The target was the Tetracyclin repressor-like C-terminal domain-containing protein from Actinomycetes.

Target sequence: MDFLLDAFGPVPLAGGSRAELMSSGIRWAAAKIGEPGVGDAFAGVFSDAVSDPALREILATRFQDPYRLALQDALGEPENRVLFYIDVVVGTLLHRMGMTGGPMADADVTALVEMVLAHFGDGAGPA

Starting nanobody (VHH), numbered sequentially rather than by an antibody scheme: QWQLVESGGGLVQAGGSLRLSCTASGFTFSNYSMAWYRQTAGNEREWVAFIYIRGTTMYAKSVKGRFTISRDNAKNTVYLQMNSLKPEDTAVYYCATAQYGDDGEGTEHWGQGTPVTVSS

Predicted starting complex, target first:
């Protein structure tokens, strides 16, 4: 599992607004999942985890949790909202890759960003 | 103009410790996650450690448990405490940040680098 974390690396979150932070996370994920060899490896592990509870636990704790913690820090959001953000972003990107064999087009990534921001709003969280 | 200036590199014996500093100017430091990267001769830069706005950290497998990243927003400074150094840690260490906008463009900002040599 650590090889997936090393291959993806840290999400570079930057910006003075929540919108900028959320947008940067989505664009990073789209780039990584669209990368040949990287997205494929992740999709394979994800598929295996559907029927393997031990693998599912390892994927959640050793791969997802570092990103969840980074996003909770950056966004000032509780765990359940960050997990939902991850669900929407990763689920959409994997579905696109599975159905088309390629990365999500930039216009569609922009639309995904807009849709996610509309749900979370521009409201002030704690800074 | 964003500037990142690293310092604290040098020669150290294996098993020793070193503390790197990176001072930032030209932007609102507290709004940005900060990173340390390193580069050995003939290789691409590799990420070492990240620190996020509110202090959550992430480390590459090769340094986890030995290196500690920290930040002081009042001093616009990010640090890398390197303990239990190995010859394999010999590299030029870079402080970095990145800015991603709504348009998907990322702008990377790098320091000049500070060399670290770990002798056996």
């Amino acid at each position: 599992m650590d090889f997936l974390l090393d291959a993806f690396g840290p999400v570079p979150l930057a910006g003075g607004s929540r919108a900028e932070l959320m947008s940067s996370g989505i664009r990073w994920a789209a780039a990584k999942i669209g990368e040949p060899g990287v997205g494929d490896a992740f999709a394979g592990v994800f598929s295996d985890a559907v029927s393997d509870p031990a693998l599912r636990e390892i994927l959640a704790t050793r791969f997802q949790d570092p990103y969840r913690l980074a996003l909770q820090d950056a966004l000032g959001e509780p765990e359940n909202r960050v997990l939902f953000y991850i669900d929407v972003v990763v689920g959409t990107l994997l579905h696109r890759m599975g159905m088309t064999g390629g990365p999500m087009a930039d216009a569609d990534v922009t639309a995904l960003v807009e849709m996610v921001l509309a749900h979370f709003g521009d409201g002030a969280g704690p800074a | 103009q964003w500037q990142l200036v690293e310092s604290g590199g040098g020669l150290v014996q294996a098993g020793g410790s070193l503390r790197l500093s990176c001072t930032a100017s030209g932007f609102t430091f507290s709004n940005y996650s900060m990173a340390w990267y390193r580069q050995t001769a003939g290789n691409e830069r590799e990420w070492v450690a990240f620190i996020y706005i509110r202090g959550t950290t992430m480390y590459a497998k090769s340094v986890k448990g030995r290196f500690t990243i920290s930040r002081d927003n009042a001093k616009n400074t990010v640090y890398l405490q390197m303990n239990s150094l190995k010859p394999e840690d010999t590299a030029v260490y870079y402080c970095a940040t990145a800015q991603y906008g709504d348009d998907g463009e990322g702008t990377e900002h790098w320091g000049q680098g500070t060399p670290v040599t770990v002798s056996s």

All structures and effects on binding were computed, not measured, and reflect a model's assessment of the predicted interface.

In the first round, M58F in the binder's CDR2 decreased predicted affinity. The methionine had lain against L5, P10, P66 and Y67 of the target, where two helices and a loop came together. The variant could not be placed on the target with confidence, so its contacts were unknown, but a rigid ring may have fitted this site less well than a flexible chain. The starting design remained the parent.

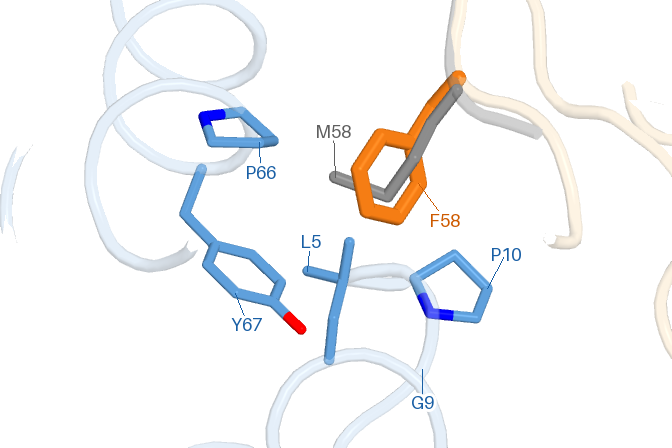
M58F is shown with the old side chain in gray, the new one in orange, and target residues L5, G9, P10, P66 and Y67 in blue. Dashes in these pictures mark polar contacts in a single prediction; the text goes by what most predictions agree on, which may be fewer bonds.

The second round combined M58Y with G104Y in CDR3 and gave a large predicted loss. G104 had only grazed the target's R27, and no reliable binding geometry emerged for the variant. Both designs with a ring at position 58 had now fallen behind, consistent with a preference for methionine, although the bulk added at 104 could also have contributed.

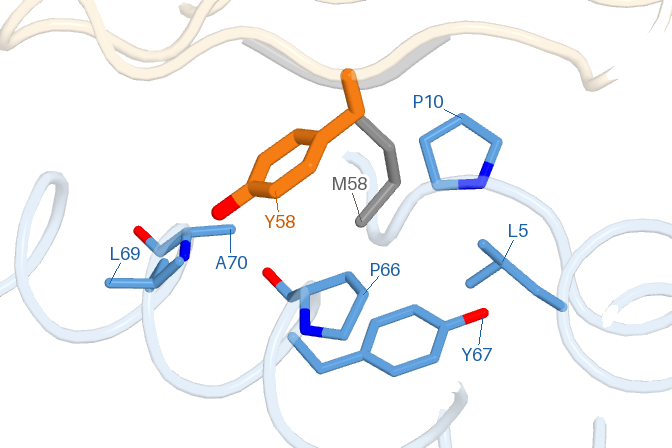
M58Y is superimposed on the parent's pose, beside target residues L5, P10, P66, Y67, L69 and A70.

F50V in CDR2 and A98V in CDR3, made together in the third round, were computed to be unfavorable. F50 had rested on the target's P10 and P12, while A98 lightly touched its P12 and A14. The new arrangement was uncertain. Aromatic rings stack well against proline, so valine at 50 may have given up useful packing, but crowding by valine at 98 was also possible.

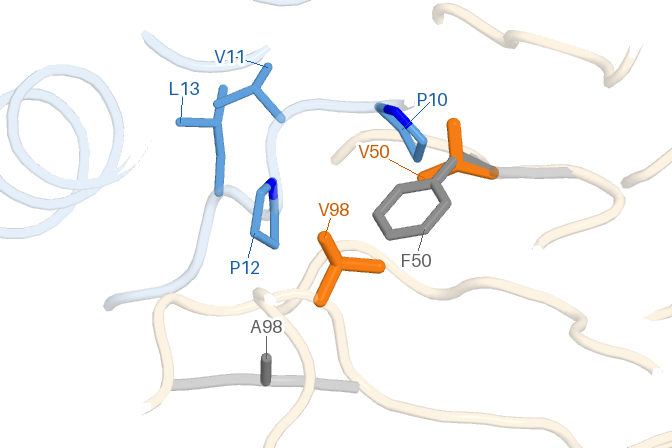
F50V and A98V are overlaid on the parent's pose, along target residues P10 to L13.

The fourth round introduced G101S and E105P into CDR3, and the variant ranked lower. G101 had made only marginal contact with the target's R27, and E105 had no persistent partner. With the variant's placement also unresolved, the contacts did not explain the loss. Removing a glycine and adding a proline both restrict the backbone, which may have altered the loop's shape.

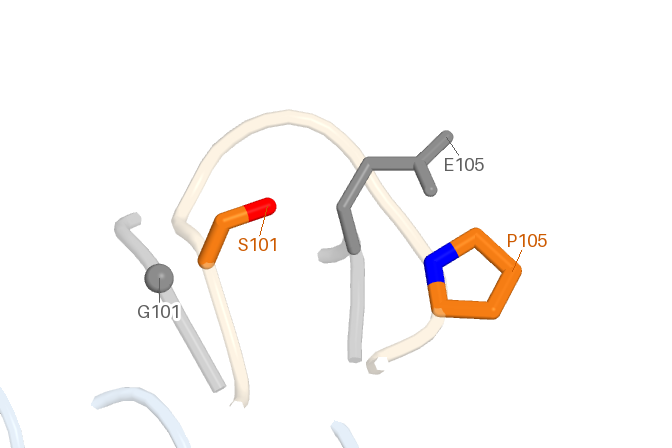
G101S and E105P are shown, with no target residue near enough to draw.

Predicted affinity increased in the fifth round, with I53L in CDR2 and G101I in CDR3. Whereas I53 had brushed the target's L21 and D73, L53 formed a backbone hydrogen bond to D73, and I101 made no lasting contact. Elsewhere, binder residues K61, A98 and Y100 gained packing against the target's D6, A14 and E20, respectively. In exchange, the binder's Y32 left A14, its Y100 left P12, and its S33 lost a hydrogen bond to the L13 backbone. The gain may have reflected this general resettling and could not be assigned to either replacement. Both were carried into the new parent.

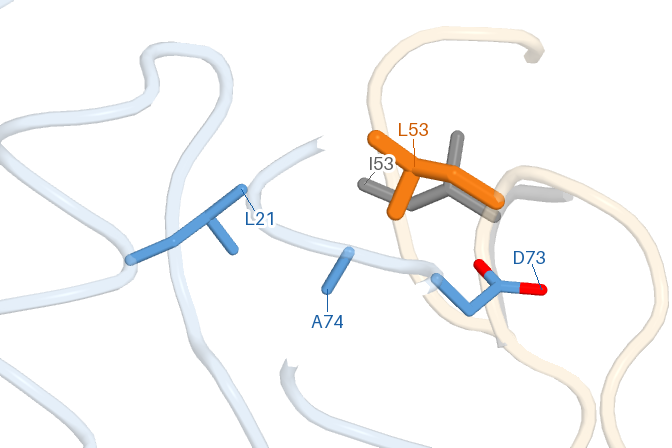
I53L is shown near target residues L21, D73 and A74.

In the sixth round, Y32T in CDR1 with G55H in CDR2 was expected to hurt binding severely. In the parent, Y32 lay across the target's G15 and G16, and the G55 backbone was hydrogen-bonded to the target's D73. The variant had no dependable pose. Threonine may have been too short to cover the glycines, or histidine may have strained a turn that suited glycine. Neither was kept.

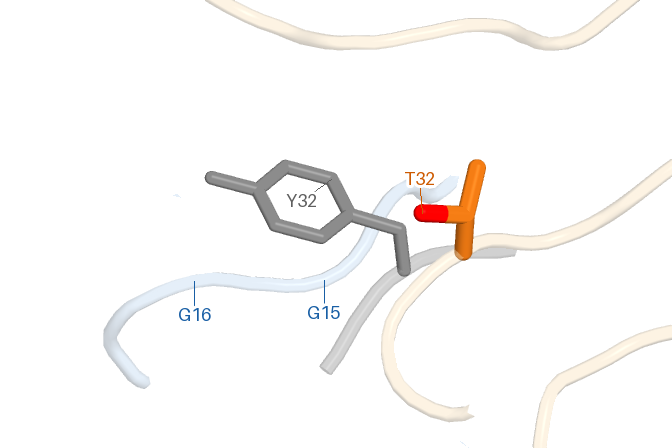
Y32T is shown beside target residues G15 and G16.

The seventh round, F29L with S33D in CDR1, produced a predicted gain. Position 29 had no regular target contact before or after. S33 had only skimmed the target's P12 and L13, whereas D33 hydrogen-bonded to the backbone of L13 and A14 and packed against A14. A carboxylate is well suited to accepting hydrogen bonds from a loop's exposed amides, which offered a plausible explanation, although S33D was not tested alone.

The binder also shifted on the target. Its T56 met P66, its A98 met P12, and its framework residue K64 formed a salt bridge with D2. The target's D73 lost its packing with Y52 and its hydrogen bonds to the L53 and R54 backbones, suggesting that these were dispensable. The parent took on both replacements.

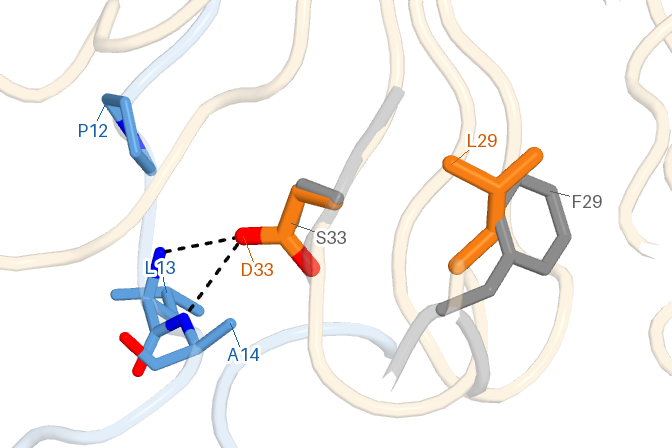
S33D and F29L are shown with target residues P12, L13 and A14, with the earlier binder superimposed on the new pose.

F50L and Y59F, paired in CDR2 for the eighth round, sharply decreased predicted affinity. F50 had still covered the target's P10 and P12, while Y59 had only fleeting contact with its L5 and D6. Contacts for the variant could not be trusted. As in the third round, an aliphatic residue at 50 accompanied a loss, suggesting that the prolines favored a ring, though a second replacement complicated each comparison.

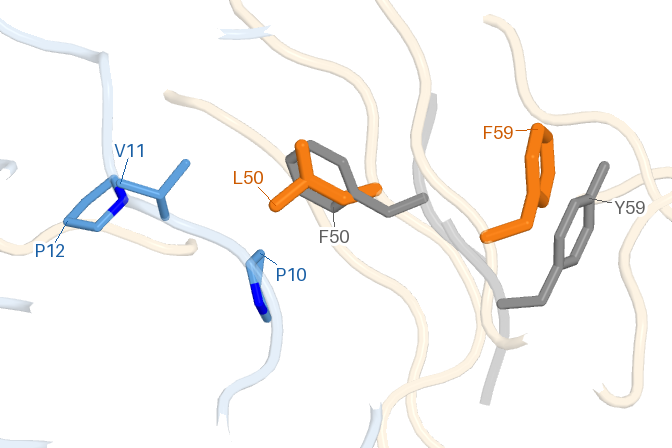
F50L and Y59F are shown with target residues P10, V11 and P12.

The single replacement I101S ranked higher in the ninth round and was carried forward. Isoleucine had found no stable partner, and serine only just reached the target's S24, so direct contacts explained little. A small polar residue may have suited a position where a hydrophobic one had no target surface to bury against. Serine had also appeared here in the unfavorable fourth round, but in place of glycine, alongside E105P and in a different parent.

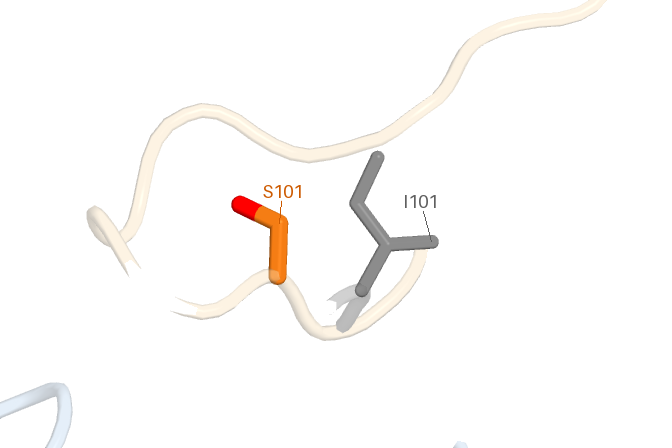
I101S is shown, with no target residue within drawing distance.

E105I, in the tenth round, left predicted affinity essentially unchanged. The glutamate had made glancing contact with the target's W28, and isoleucine made none consistently. The charge at this peripheral position therefore seemed to matter little, and the parent retained E105.

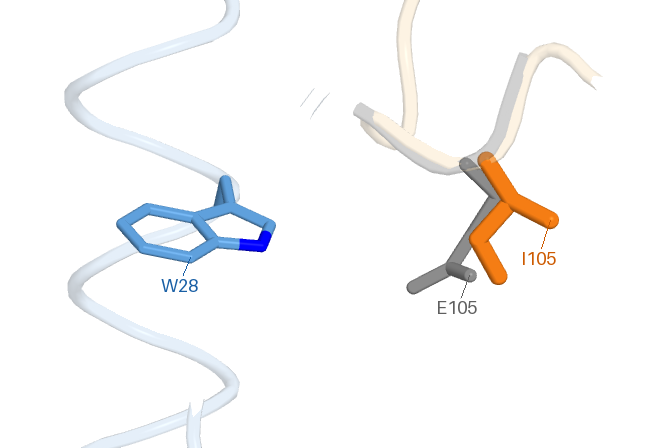
E105I is shown near the target's W28.

In the eleventh round, S101T was computed to be neutral. Threonine, like serine, lay at the limit of contact with the target's S24. Either small hydroxyl-bearing side chain appeared acceptable, and serine stayed.

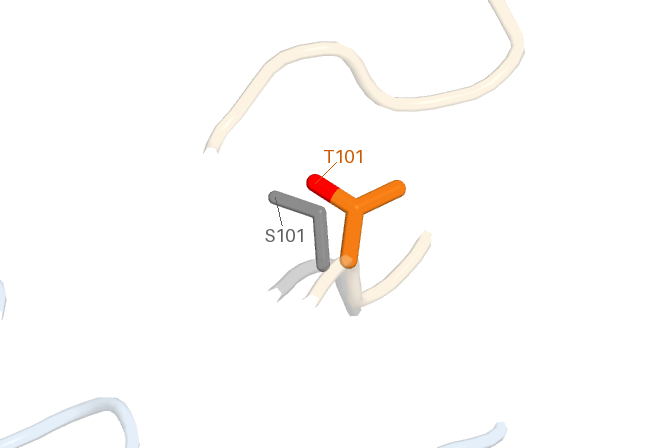
S101T is shown without target residues, none being close enough.

The twelfth round tested Y52I in CDR2 and brought a large predicted loss. Y52 had hydrogen-bonded to the backbone of the target's V11 while fitting against V11, L13 and A70, thereby bridging the loop and a helix. No convincing complex was obtained with isoleucine. Because this replacement was made alone, the loss could be traced to position 52, probably because isoleucine lacks tyrosine's reach, flat ring and hydroxyl.

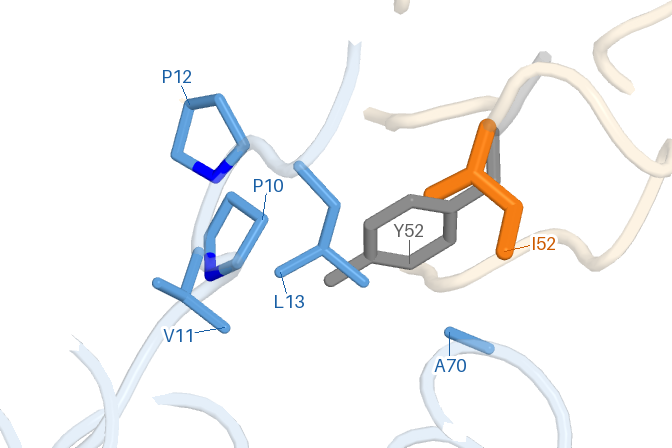
Y52I is laid onto the parent's pose, among target residues P10 to L13 and A70.

With Y100G and E105M in CDR3, the design of the thirteenth round ranked far lower. Y100 had nestled among the target's L13, G16, E20, L21 and S24. Glycine preserved the backbone-to-backbone hydrogen bond with the target's A14 but none of that packing, and M105 did not engage the target. Since position 105 had already tolerated isoleucine, removal of the tyrosine side chain was the likelier cause, though it was not isolated.

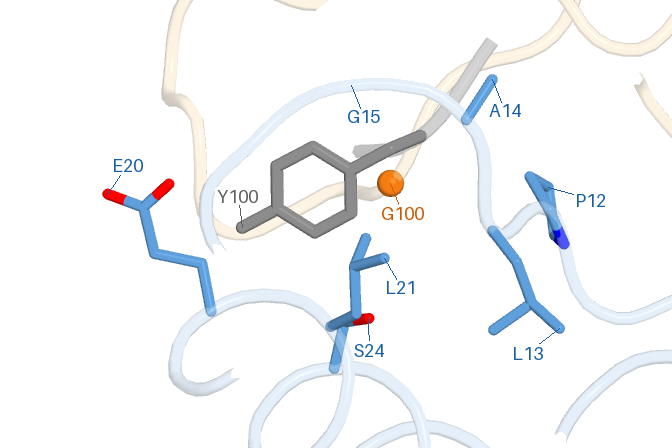
Y100G is shown with target residues P12 to G15, E20, L21 and S24.

G104A made no appreciable difference to predicted affinity in the fourteenth round. Glycine had skirted the target's P10, V11, P12 and W28. Alanine settled against W28, and the binder's L53 gained contact with the target's A14. The contacts did not reveal why this extra packing brought no benefit, and the parent kept G104.

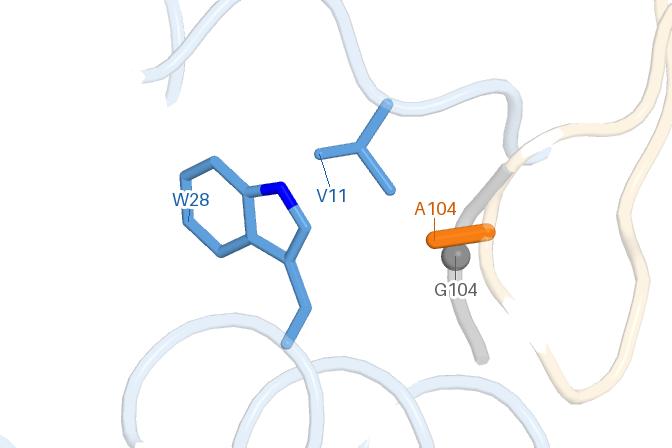
G104A is shown beside target residues V11 and W28.

In the fifteenth round, Y32G with D33N in CDR1 was computed to be strongly unfavorable. Y32 had lightly touched the target's A14, and glycine held no contact. N33 kept the hydrogen bond to the target's L13 backbone but lost both bonding and packing with A14, perhaps because asparagine exchanges an acceptor oxygen for a donor group. Binder residues F50, Y52 and M58 also lost contact with P12, L13 and P66, respectively, while residues 52 to 54 regained their contacts with D73. This partly reversed the changes of the seventh round and supported a role for aspartate, although glycine at 32 could also have loosened CDR1.

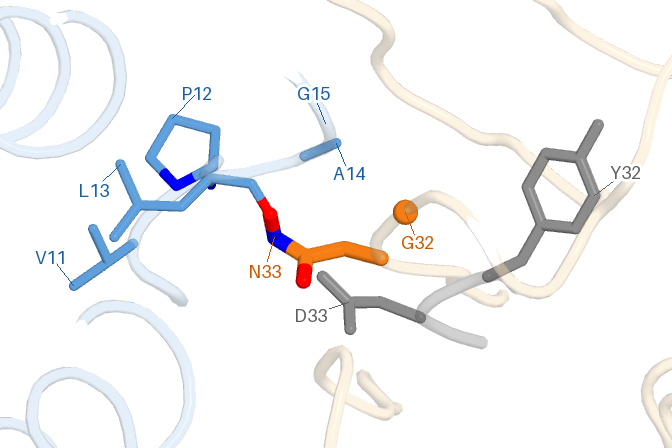
D33N and Y32G are shown along target residues V11 to G15.

The best design was that of the ninth round, which differed from the start by F29L, S33D, I53L and G101S. It ranked far higher than the starting nanobody, and its interface was predicted with moderate confidence.

Final sequence: QWQLVESGGGLVQAGGSLRLSCTASGFTLSNYDMAWYRQTAGNEREWVAFIYLRGTTMYAKSVKGRFTISRDNAKNTVYLQMNSLKPEDTAVYYCATAQYSDDGEGTEHWGQGTPVTVSS

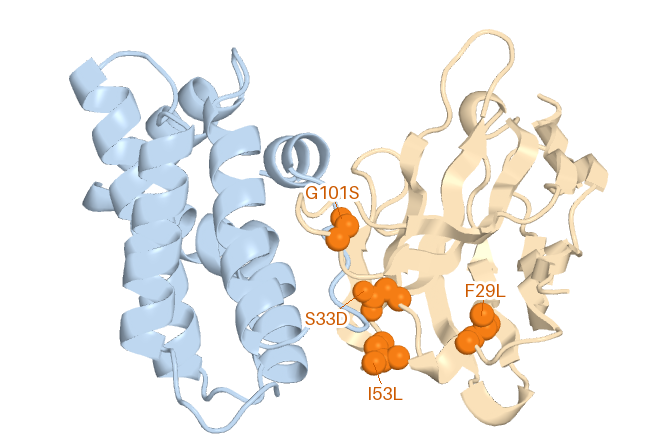
The whole final complex is shown with the target in pale blue, the binder in pale orange, and side chains that differ from the start as orange spheres.

Overall, the predictions favored a binder that held the target's G9 to G16 loop through aromatic packing and hydrogen bonds to its backbone. The clearest requirement was tyrosine at binder position 52. Paired replacements also pointed to a large aromatic residue at 100, between the loop and the helix bearing E20 to S24, a ring at 50 over P10 and P12, and aspartate at 33 facing the L13 and A14 backbone. Flexible methionine was preferred at 58, and a small polar residue over isoleucine at 101. The binder's framework added W47 against G9 and P10, and K61 and K64 at the acidic N-terminal helix, although these positions were never varied.

The predictions argued against rings at 58, smaller nonaromatic residues at 50, 52 or 100 and, less certainly, shrinking Y32 or neutralizing D33. Extra hydrophobic surface at 104 or 105 offered no computed advantage, and hydrogen bonds to the target's D73 appeared less valuable than a close fit to its loop.